# Editing a nanobody against an HxlR family regulator

The target is a DNA-binding HxlR family transcriptional regulator from Pseudonocardiaceae.

Target sequence: METCRKASEAVRFTGTPTAQVINLLSTRWGVLTLEAVLEGGARFNELQRRLAGISHKVLIDTLRSLQRDGFVRGPLTDPRLTEYLLTPVGCELIELIDEIRCWSEDRWGQLRRARDEFDRARA

Starting nanobody, numbered sequentially along the chain: QVQLVESGGGLVQPGGSLRLSCVDSRSLISYLQTNWYRQAPGKERELVAALRRKDRTKYADSVKGRFTISRDNAKNTVYLQMRDLKPEDTAVYYCNLERLLRGDDDPWGQGTQVTVSS

Folding the sequences together gives this model.
Amino acid sequence: METCRKASEAVRFTGTPTAQVINLLSTRWGVLTLEAVLEGGARFNELQRRLAGISHKVLIDTLRSLQRDGFVRGPLTDPRLTEYLLTPVGCELIELIDEIRCWSEDRWGQLRRARDEFDRARA
Amino acid sequence: QVQLVESGGGLVQPGGSLRLSCVDSRSLISYLQTNWYRQAPGKERELVAALRRKDRTKYADSVKGRFTISRDNAKNTVYLQMRDLKPEDTAVYYCNLERLLRGDDDPWGQGTQVTVSS
């Protein structure tokens, strides 16, 4: 089996806007950090306290990514800032994530029944 | 930590009305679902009403038609308007926010006592 040719025929991610947002949503600290910033303007050390268990380096990297992607304003986007704040687009992303939560909550019983039926069939 | 603050409880006669307030110093009620719960002595805390984005609401069956949840974003406040109160509505009422990924909510506040005297 020729892996290079098969890889060239596979679905390619081209870095679409959707793929970039989904990647953020799939990281443990991306969404949690975004929510921590939503709680109000905060300096780095305060955000780290809000995010129990996050390392200093992970928070630095996460905040850099959020600033680079336009969801957060902070010292890297505006050197005069001492706190991190959501951009308008960051607030819209929070709203989309909450819609996913609502959708999931409303269907949890149905989804759990499907999982139980699948698992029972394999028991 | 800064949390939601409940107020507006009191003593009321059966059939009376009260409006509870839930003030959010963090301005999160514009983005997250806000819930009202109640807990009567010796009973478990139960969901009473929820307010989602775009004014979508949910109510416990026991309060449908009598309670209305709403918000005023300019005041960072969610209200629970309670009408036709009954002795069974006697409880401490609490508000909270539904978090995006966390499995646990913020710590509960002190709540506000509603007493419906028969």
């Amino acid at each position: 089996m020729e892996t290079c040719r098969k890889a060239s025929e596979a679905v390619r991610f081209t870095g679409t806007p959707t793929a970039q947002v989904i990647n953020l949503l799939s990281t443990r600290w991306g969404v949690l950090t975004l929510e921590a910033v939503l709680e109000g303007g905060a300096r780095f050390n305060e955000l780290q306290r809000r995010l129990a268990g996050i390392s200093h380096k992970v928070l630095i990297d996460t905040l850099r990514s959020l600033q680079r992607d336009g969801f957060v304003r902070g010292p890297l986007t505006d050197p005069r800032l001492t706190e991190y704040l959501l951009t308008p687009v960051g607030c819209e992303l929070i709203e989309l994530i909450d819609e996913i939560r609502c959708w999931s909550e409303d269907r949890w019983g149905q989804l759990r029944r499907a999982r139980d039926e699948f698992d029972r069939a394999r028991a | 930590q800064v949390q939601l603050v409940e107020s507006g409880g009191g003593l009321v006669q059966p059939g009376g009305s009260l409006r509870l307030s839930c003030v959010d110093s963090r301005s999160l009620i514009s983005y997250l679902q806000t819930n009202w719960y109640r807990q009567a002595p010796g009973k478990e805390r139960e969901l009473v009403a929820a307010l989602r984005r775009k004014d979508r609401t949910k109510y416990a069956d026991s309060v449908k038609g009598r309670f209305t949840i709403s918000r005023d974003n300019a005041k960072n406040t969610v209200y629970l308007q309670m009408r036709d109160l009954k002795p069974e509505d006697t409880a401490v009422y609490y508000c909270n926010l539904e978090r995006l990924l966390r499995g646990d909510d913020d710590p509960w506040g002190q709540g506000t006592q509603v007493t419906v005297s028969s």

All structures here are models, and every change in binding is a computed estimate that has not been tested in the laboratory.

## Round 1: L32M/R99T/L101F

With L32M/R99T/L101F, computed binding goes down sharply. In the starting binder, CDR1 Leu32 rests on target Leu38. In CDR3, Arg99 forms salt bridges with target Glu35 and Glu39, and Leu101 lies against target Val31 and Leu32.

The variant cannot be placed reliably on the target, so its contacts are unknown. Threonine cannot make salt bridges, a plausible cost, but any of the edits could be responsible. The starting sequence remains the working design.

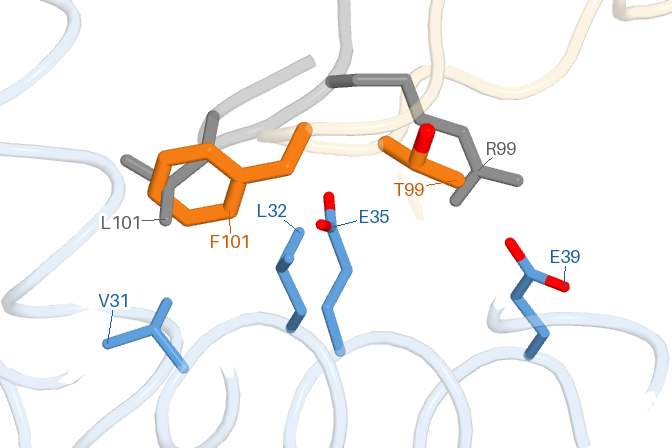
L101F and R99T, with old side chains in gray, new ones in orange, and target Val31, Leu32, Glu35 and Glu39 in blue. Dashes in these pictures mark polar contacts in a single prediction; a bond that most other predictions lack is treated as absent in the text.

## Round 2: L28W/L32V/L100K

L28W/L32V/L100K gives a much poorer predicted binder and is discarded. Binder Leu28 and Leu32 originally meet target Leu38, while Leu100 in CDR3 nestles among target Val31, Glu35, Ile94, Ile97 and Asp98.

No dependable model of the new complex emerges. Lysine would bring a charge into a largely hydrophobic site, which is usually costly, although the reshaped CDR1 side chains may also contribute.

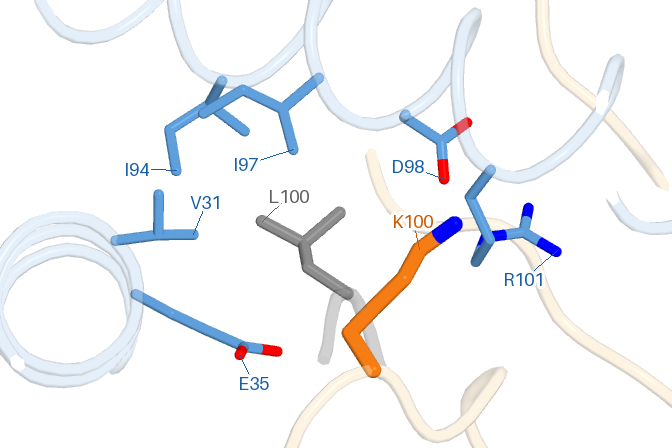
L100K, overlaid on the earlier design's pose, among target Val31, Glu35, Ile94, Ile97 and Asp98.

## Round 3: R26S

Computed binding goes up with R26S. Arg26 in CDR1 lies against target Glu39 without forming a salt bridge, and serine keeps that contact. Nearby, binder Ser27 gains a contact with target Leu38 as binder Leu32 loses its own.

A long, charged side chain seems unnecessary here, and a small one may let the loop settle more comfortably. R26S enters the working design.

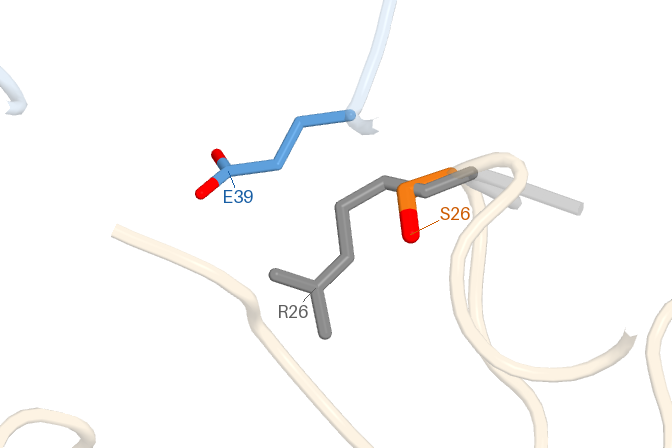
R26S beside target Glu39.

## Round 4: Q33D

Q33D makes the nanobody a far poorer predicted binder, so glutamine stays. Gln33 in CDR1 leans on target Arg101 and hydrogen-bonds to it, whereas the aspartate variant finds no convincing position on the target.

An acid facing an arginine looks attractive, but aspartate is shorter than glutamine and adds negative charge near an acidic helix. Lost reach or repulsion could outweigh any new pairing.

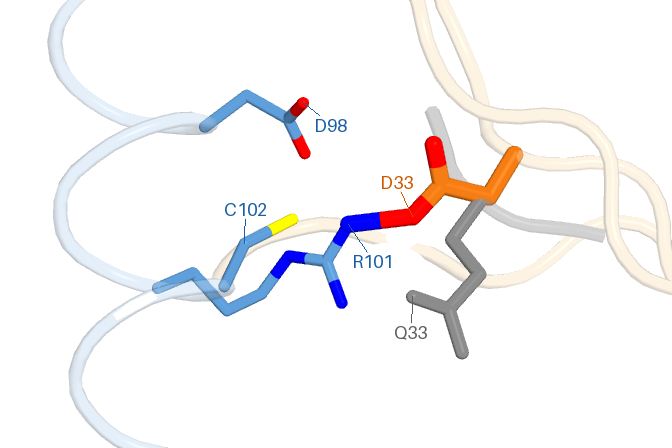
Q33D with target Asp98, Arg101 and Cys102.

## Round 5: S26R/R53L/G103R

After S26R/R53L/G103R, computed binding goes down steeply. In CDR2, Arg53 forms salt bridges with target Glu95 and Glu99; leucine only presses against Glu95 and Asp98, though binder Lys54 picks up a bridge to Glu99. The new Arg26 hydrogen-bonds to the backbone of target Glu39 but approaches the like charge of target Arg50. Arg103, replacing a CDR3 glycine with no lasting contact, bonds to the backbone of Arg50.

Meanwhile, binder Ser27 leaves target Leu38, and binder Tyr31 leaves target Cys91 and Ile94. The added polar contacts apparently fail to offset these losses, and none of the edits is kept.

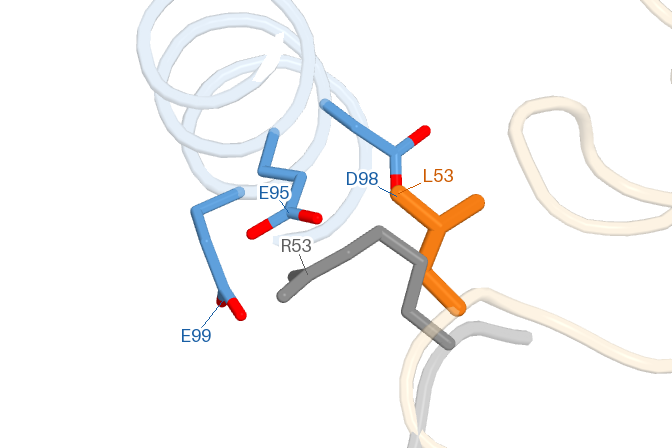
R53L near target Glu95, Asp98 and Glu99.

## Round 6: R53N/D55N/D106N

R53N/D55N/D106N yields a better predicted binder. Binder position 53 trades its salt bridges to target Glu95 and Glu99 for a hydrogen bond to Glu99. Binder Arg99 loses its close packing against target Glu35 but keeps the charge pairing.

Positions 55 in CDR2 and 106 in CDR3 have no persistent target contact before or after. Neutralizing them may ease longer-range repulsion from this acidic surface, though the gain cannot be assigned to any one edit. All three join the working design.

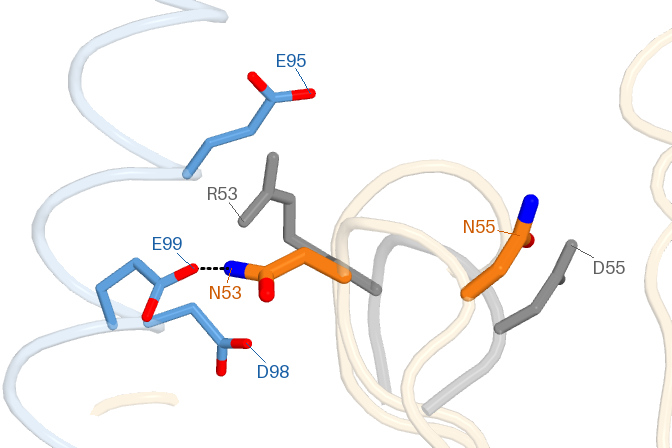
R53N and D55N with target Glu95, Asp98 and Glu99.

## Round 7: N53Y

Under N53Y, computed binding goes down. The hydrogen bond from binder Asn53 to target Glu99 gives way to a tyrosine lying against Glu95 and Glu99. A compact hydrogen-bond donor probably suits these carboxylates better than a bulky ring does. Asn53 is retained.

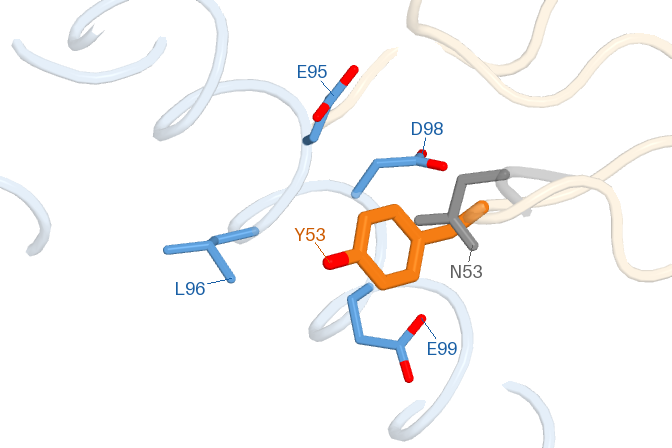
N53Y beside target Glu95, Leu96, Asp98 and Glu99.

## Round 8: L28V/Y31H/K58H

The L28V/Y31H/K58H variant is a much poorer predicted binder and is set aside. In CDR1, Val28 still meets target Leu38 and Glu39. His31 keeps tyrosine's contacts with target Leu38, Cys91 and Glu95 and adds a hydrogen bond to Glu95, but no longer reaches Ile94. In CDR2, His58 loses lysine's faint contact with target Asp106.

Neighbors adjust too: binder Leu32 and Gln33 gain contacts with target Asp98, while Ser26 and Gln33 lose packing against target Glu39 and Arg101, respectively. Smaller side chains may cover the hydrophobic patch around target Leu38 less fully.

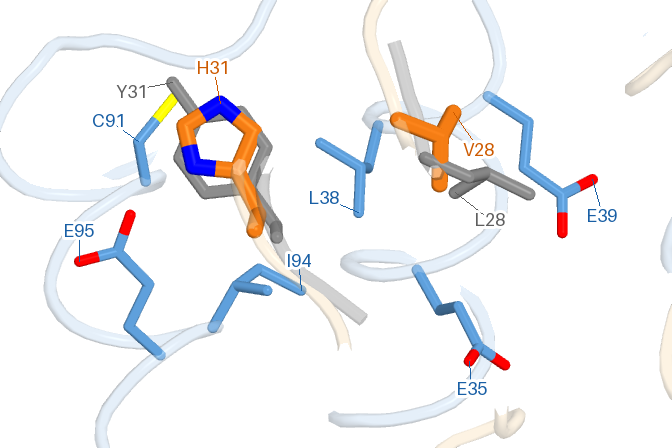
Y31H and L28V with target Leu38, Glu39, Cys91, Ile94 and Glu95.

## Round 9: Q33R/L101Y/R102T

Q33R/L101Y/R102T sends computed binding far down, leaving the working design unchanged. Beforehand, binder Gln33 hydrogen-bonds to target Arg101, binder Leu101 covers target Val31 and Leu32, and binder Arg102 also rests on that leucine.

The variant's placement is too uncertain to show new contacts. Arginine at 33 would face another positive charge, a likely penalty that cannot be separated from the CDR3 edits.

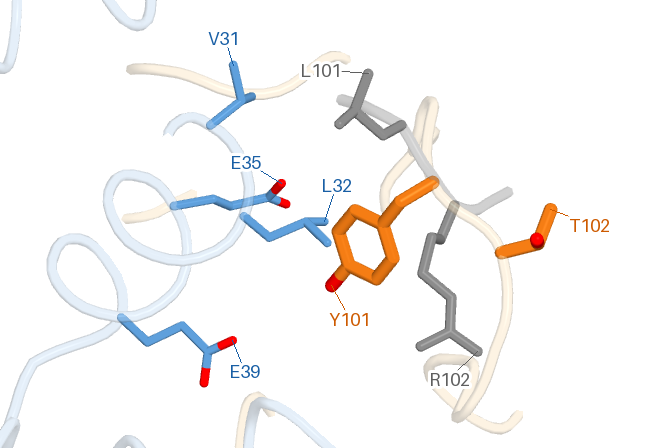
L101Y and R102T, superimposed on the earlier design's pose, with target Val31, Leu32, Glu35 and Glu39.

## Round 10: E98Q

E98Q leaves computed binding essentially unchanged. Glu98 in CDR3 lies against target Arg101, close to the like-charged target Glu105. Glutamine preserves the contact and removes that charge conflict. It may also give up some attraction to Arg101, so that the effects cancel. The working design keeps Glu98.

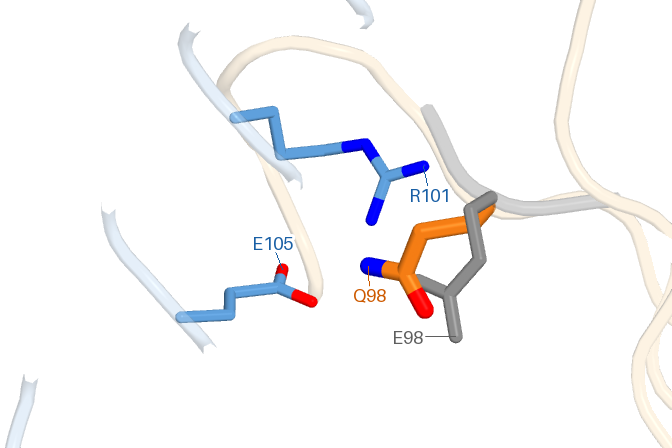
E98Q near target Arg101 and Glu105.

## Round 11: S26K

S26K produces a poorer predicted binder. Binder Ser26 sits against target Glu39, which lysine only grazes, and binder Arg99 loses its salt bridge to target Glu35.

Together with round 3, this suggests that long, positive side chains fit position 26 poorly, even with an acid nearby. Serine stays.

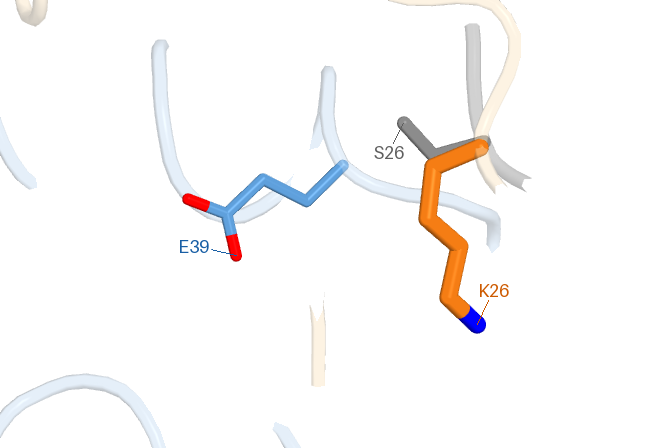
S26K next to target Glu39.

## Round 12: Y31G/R56Y/E98Q

With Y31G/R56Y/E98Q, computed binding goes down by a wide margin, and the edits are dropped. Binder Tyr31 spans target Leu38, Cys91, Ile94 and Glu95, while glycine merely brushes Leu38 and Ile94. In CDR2, the salt bridge from Arg56 to target Glu99 is replaced by tyrosine resting on Cys102. Binder Arg52 switches its bridge from target Asp106 to Asp98, and binder Gln98 stays against target Arg101.

Since E98Q alone is neutral, the loss probably comes from removing the ring at 31, the charge at 56, or both.

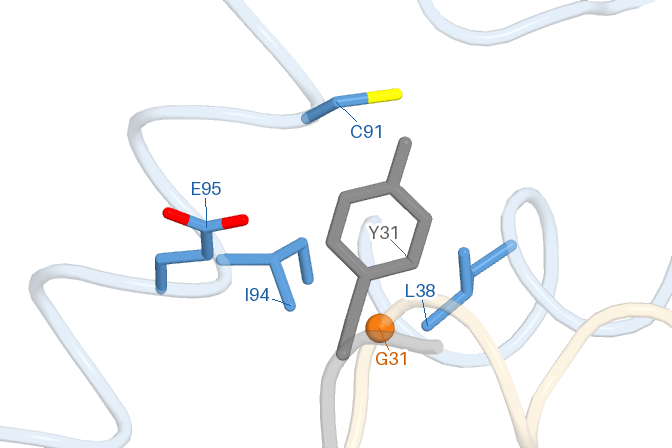
Y31G with target Leu38, Cys91, Ile94 and Glu95.

## Round 13: L28V/Y31W/L101S

L28V/Y31W/L101S results in a far poorer predicted binder and is not carried forward. Binder Leu28 and Tyr31 normally share target Leu38, and binder Leu101 covers target Val31 and Leu32.

The model gives no trustworthy arrangement for the variant. Valine and serine offer less hydrophobic surface, and tryptophan may crowd its site, so both CDR1 and CDR3 could be disturbed.

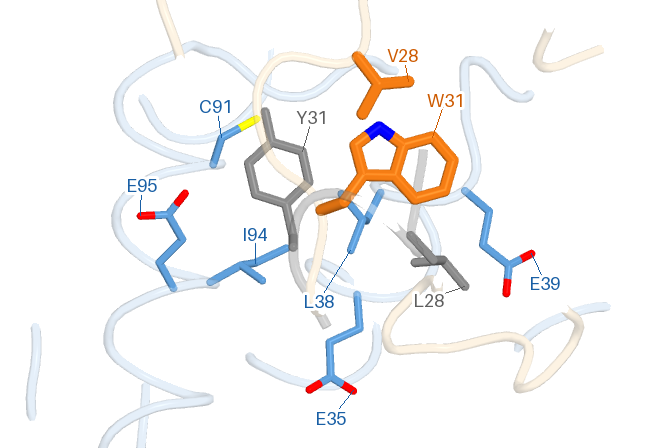
Y31W and L28V near target Leu38, Glu39, Cys91, Ile94 and Glu95.

## Round 14: L100Y

Computed binding goes down sharply with L100Y alone. The tyrosine keeps leucine's backbone hydrogen bond to target Glu35 and its contacts with Val31 and Ile97. It stops packing against Glu35, Ile94 and Asp98, however, and meets target Arg101 instead.

Binder Leu101 shifts from target Val31 toward Glu35 and Ala36, and binder Arg102 leaves target Leu32. The ring appears too large for the hollow that leucine fills, displacing its CDR3 neighbors. Leu100 remains.

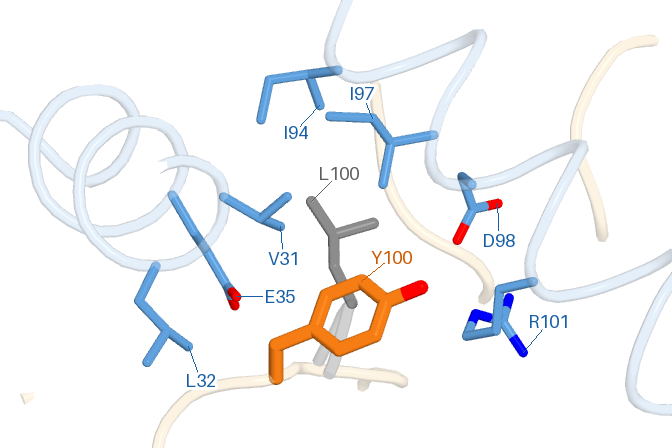
L100Y among target Val31, Glu35, Ile94, Ile97, Asp98 and Arg101.

## Round 15: S26D/K54N/R99Y

S26D/K54N/R99Y makes a much poorer predicted binder, so the working design stands. Before the edits, binder Ser26 touches target Glu39, Lys54 in CDR2 skims target Glu99, and binder Arg99 pairs with target Glu35 and Glu39.

The new complex cannot be modeled with confidence. Each edit makes the binder more negative, which probably suits these glutamates badly, and tyrosine cannot replace arginine's salt bridges.

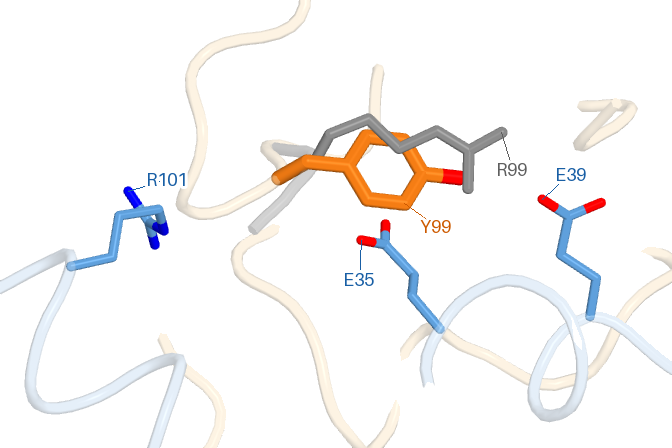
R99Y, placed on the earlier design's pose, with target Glu35, Glu39 and Arg101.

## Round 16: S27N/G103P/D104E

With S27N/G103P/D104E, computed binding goes up. Ser27 in CDR1 has only glancing contact with target Leu38 and Glu39. Asn27 hydrogen-bonds to the backbone of Leu38, lies against Glu39 and forms a backbone-to-backbone hydrogen bond with it.

CDR3 positions 103 and 104 have no stable target contact in either form, although proline may stiffen the loop. Asn27 offers the most visible explanation, but it is not tested alone. All three edits enter the working design.

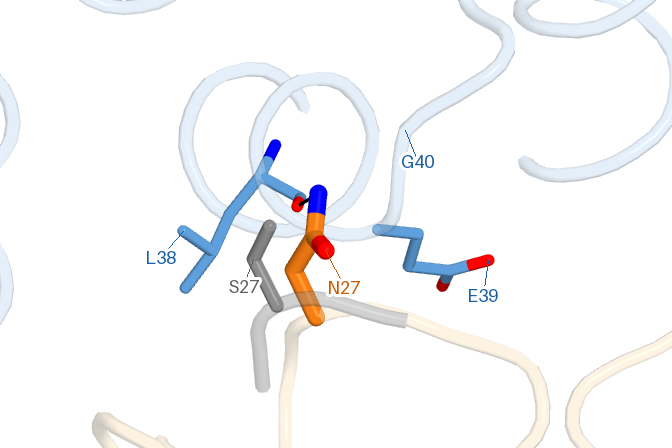
S27N beside target Leu38, Glu39 and Gly40.

## The final design: R26S/S27N/R53N/D55N/G103P/D104E/D106N

The best design overall combines the edits of rounds 3, 6 and 16. It is a far better predicted binder than the starting nanobody, and its interface is modeled with confidence.

Final sequence: QVQLVESGGGLVQPGGSLRLSCVDSSNLISYLQTNWYRQAPGKERELVAALRNKNRTKYADSVKGRFTISRDNAKNTVYLQMRDLKPEDTAVYYCNLERLLRPEDNPWGQGTQVTVSS

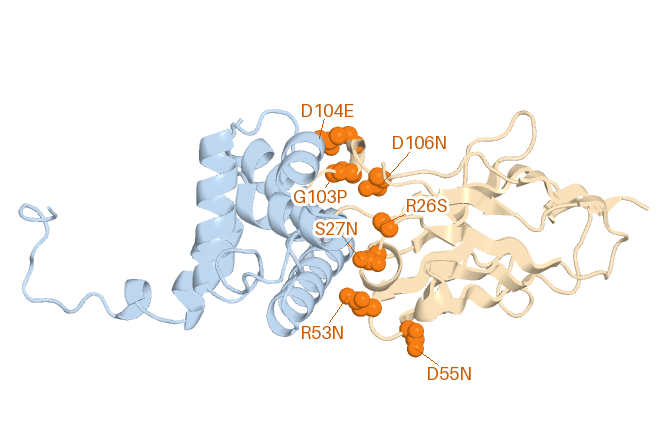
The whole final complex, with the target in pale blue, the binder in pale orange and side chains that differ from the start as orange spheres.

## What this target wants from a binder

The predictions favor closely fitted hydrophobic side chains on the nonpolar parts of this helical, mostly acidic site. In CDR3, that means Leu100 against target Val31, Ile94 and Ile97, with Leu101 over target Val31 and Leu32. In CDR1, Leu28 and Tyr31 cover the patch around target Leu38. The evidence is most direct for Leu100, since the others change only in combinations.

Around these, the favored models pair binder Arg99 with target Glu35 and Glu39, Arg56 with target Glu99, and Arg52 with target Asp106. Elsewhere they prefer neutral polar residues: Ser26 and Asn27 beside target Glu39, Gln33 on target Arg101, and Asn53, whose hydrogen bond goes to target Asp98 in the final model. Removing acids at binder positions 55 and 106 may also help.

The predictions argue against tyrosine at binder positions 53 and 100, aspartate at 33, and long positive side chains at 26. Less directly, they disfavor shrinking the hydrophobic residues or giving up Arg56 and Arg99. An opposite charge nearby is not enough to justify an edit, because the side chain also needs the length and shape to fit its site.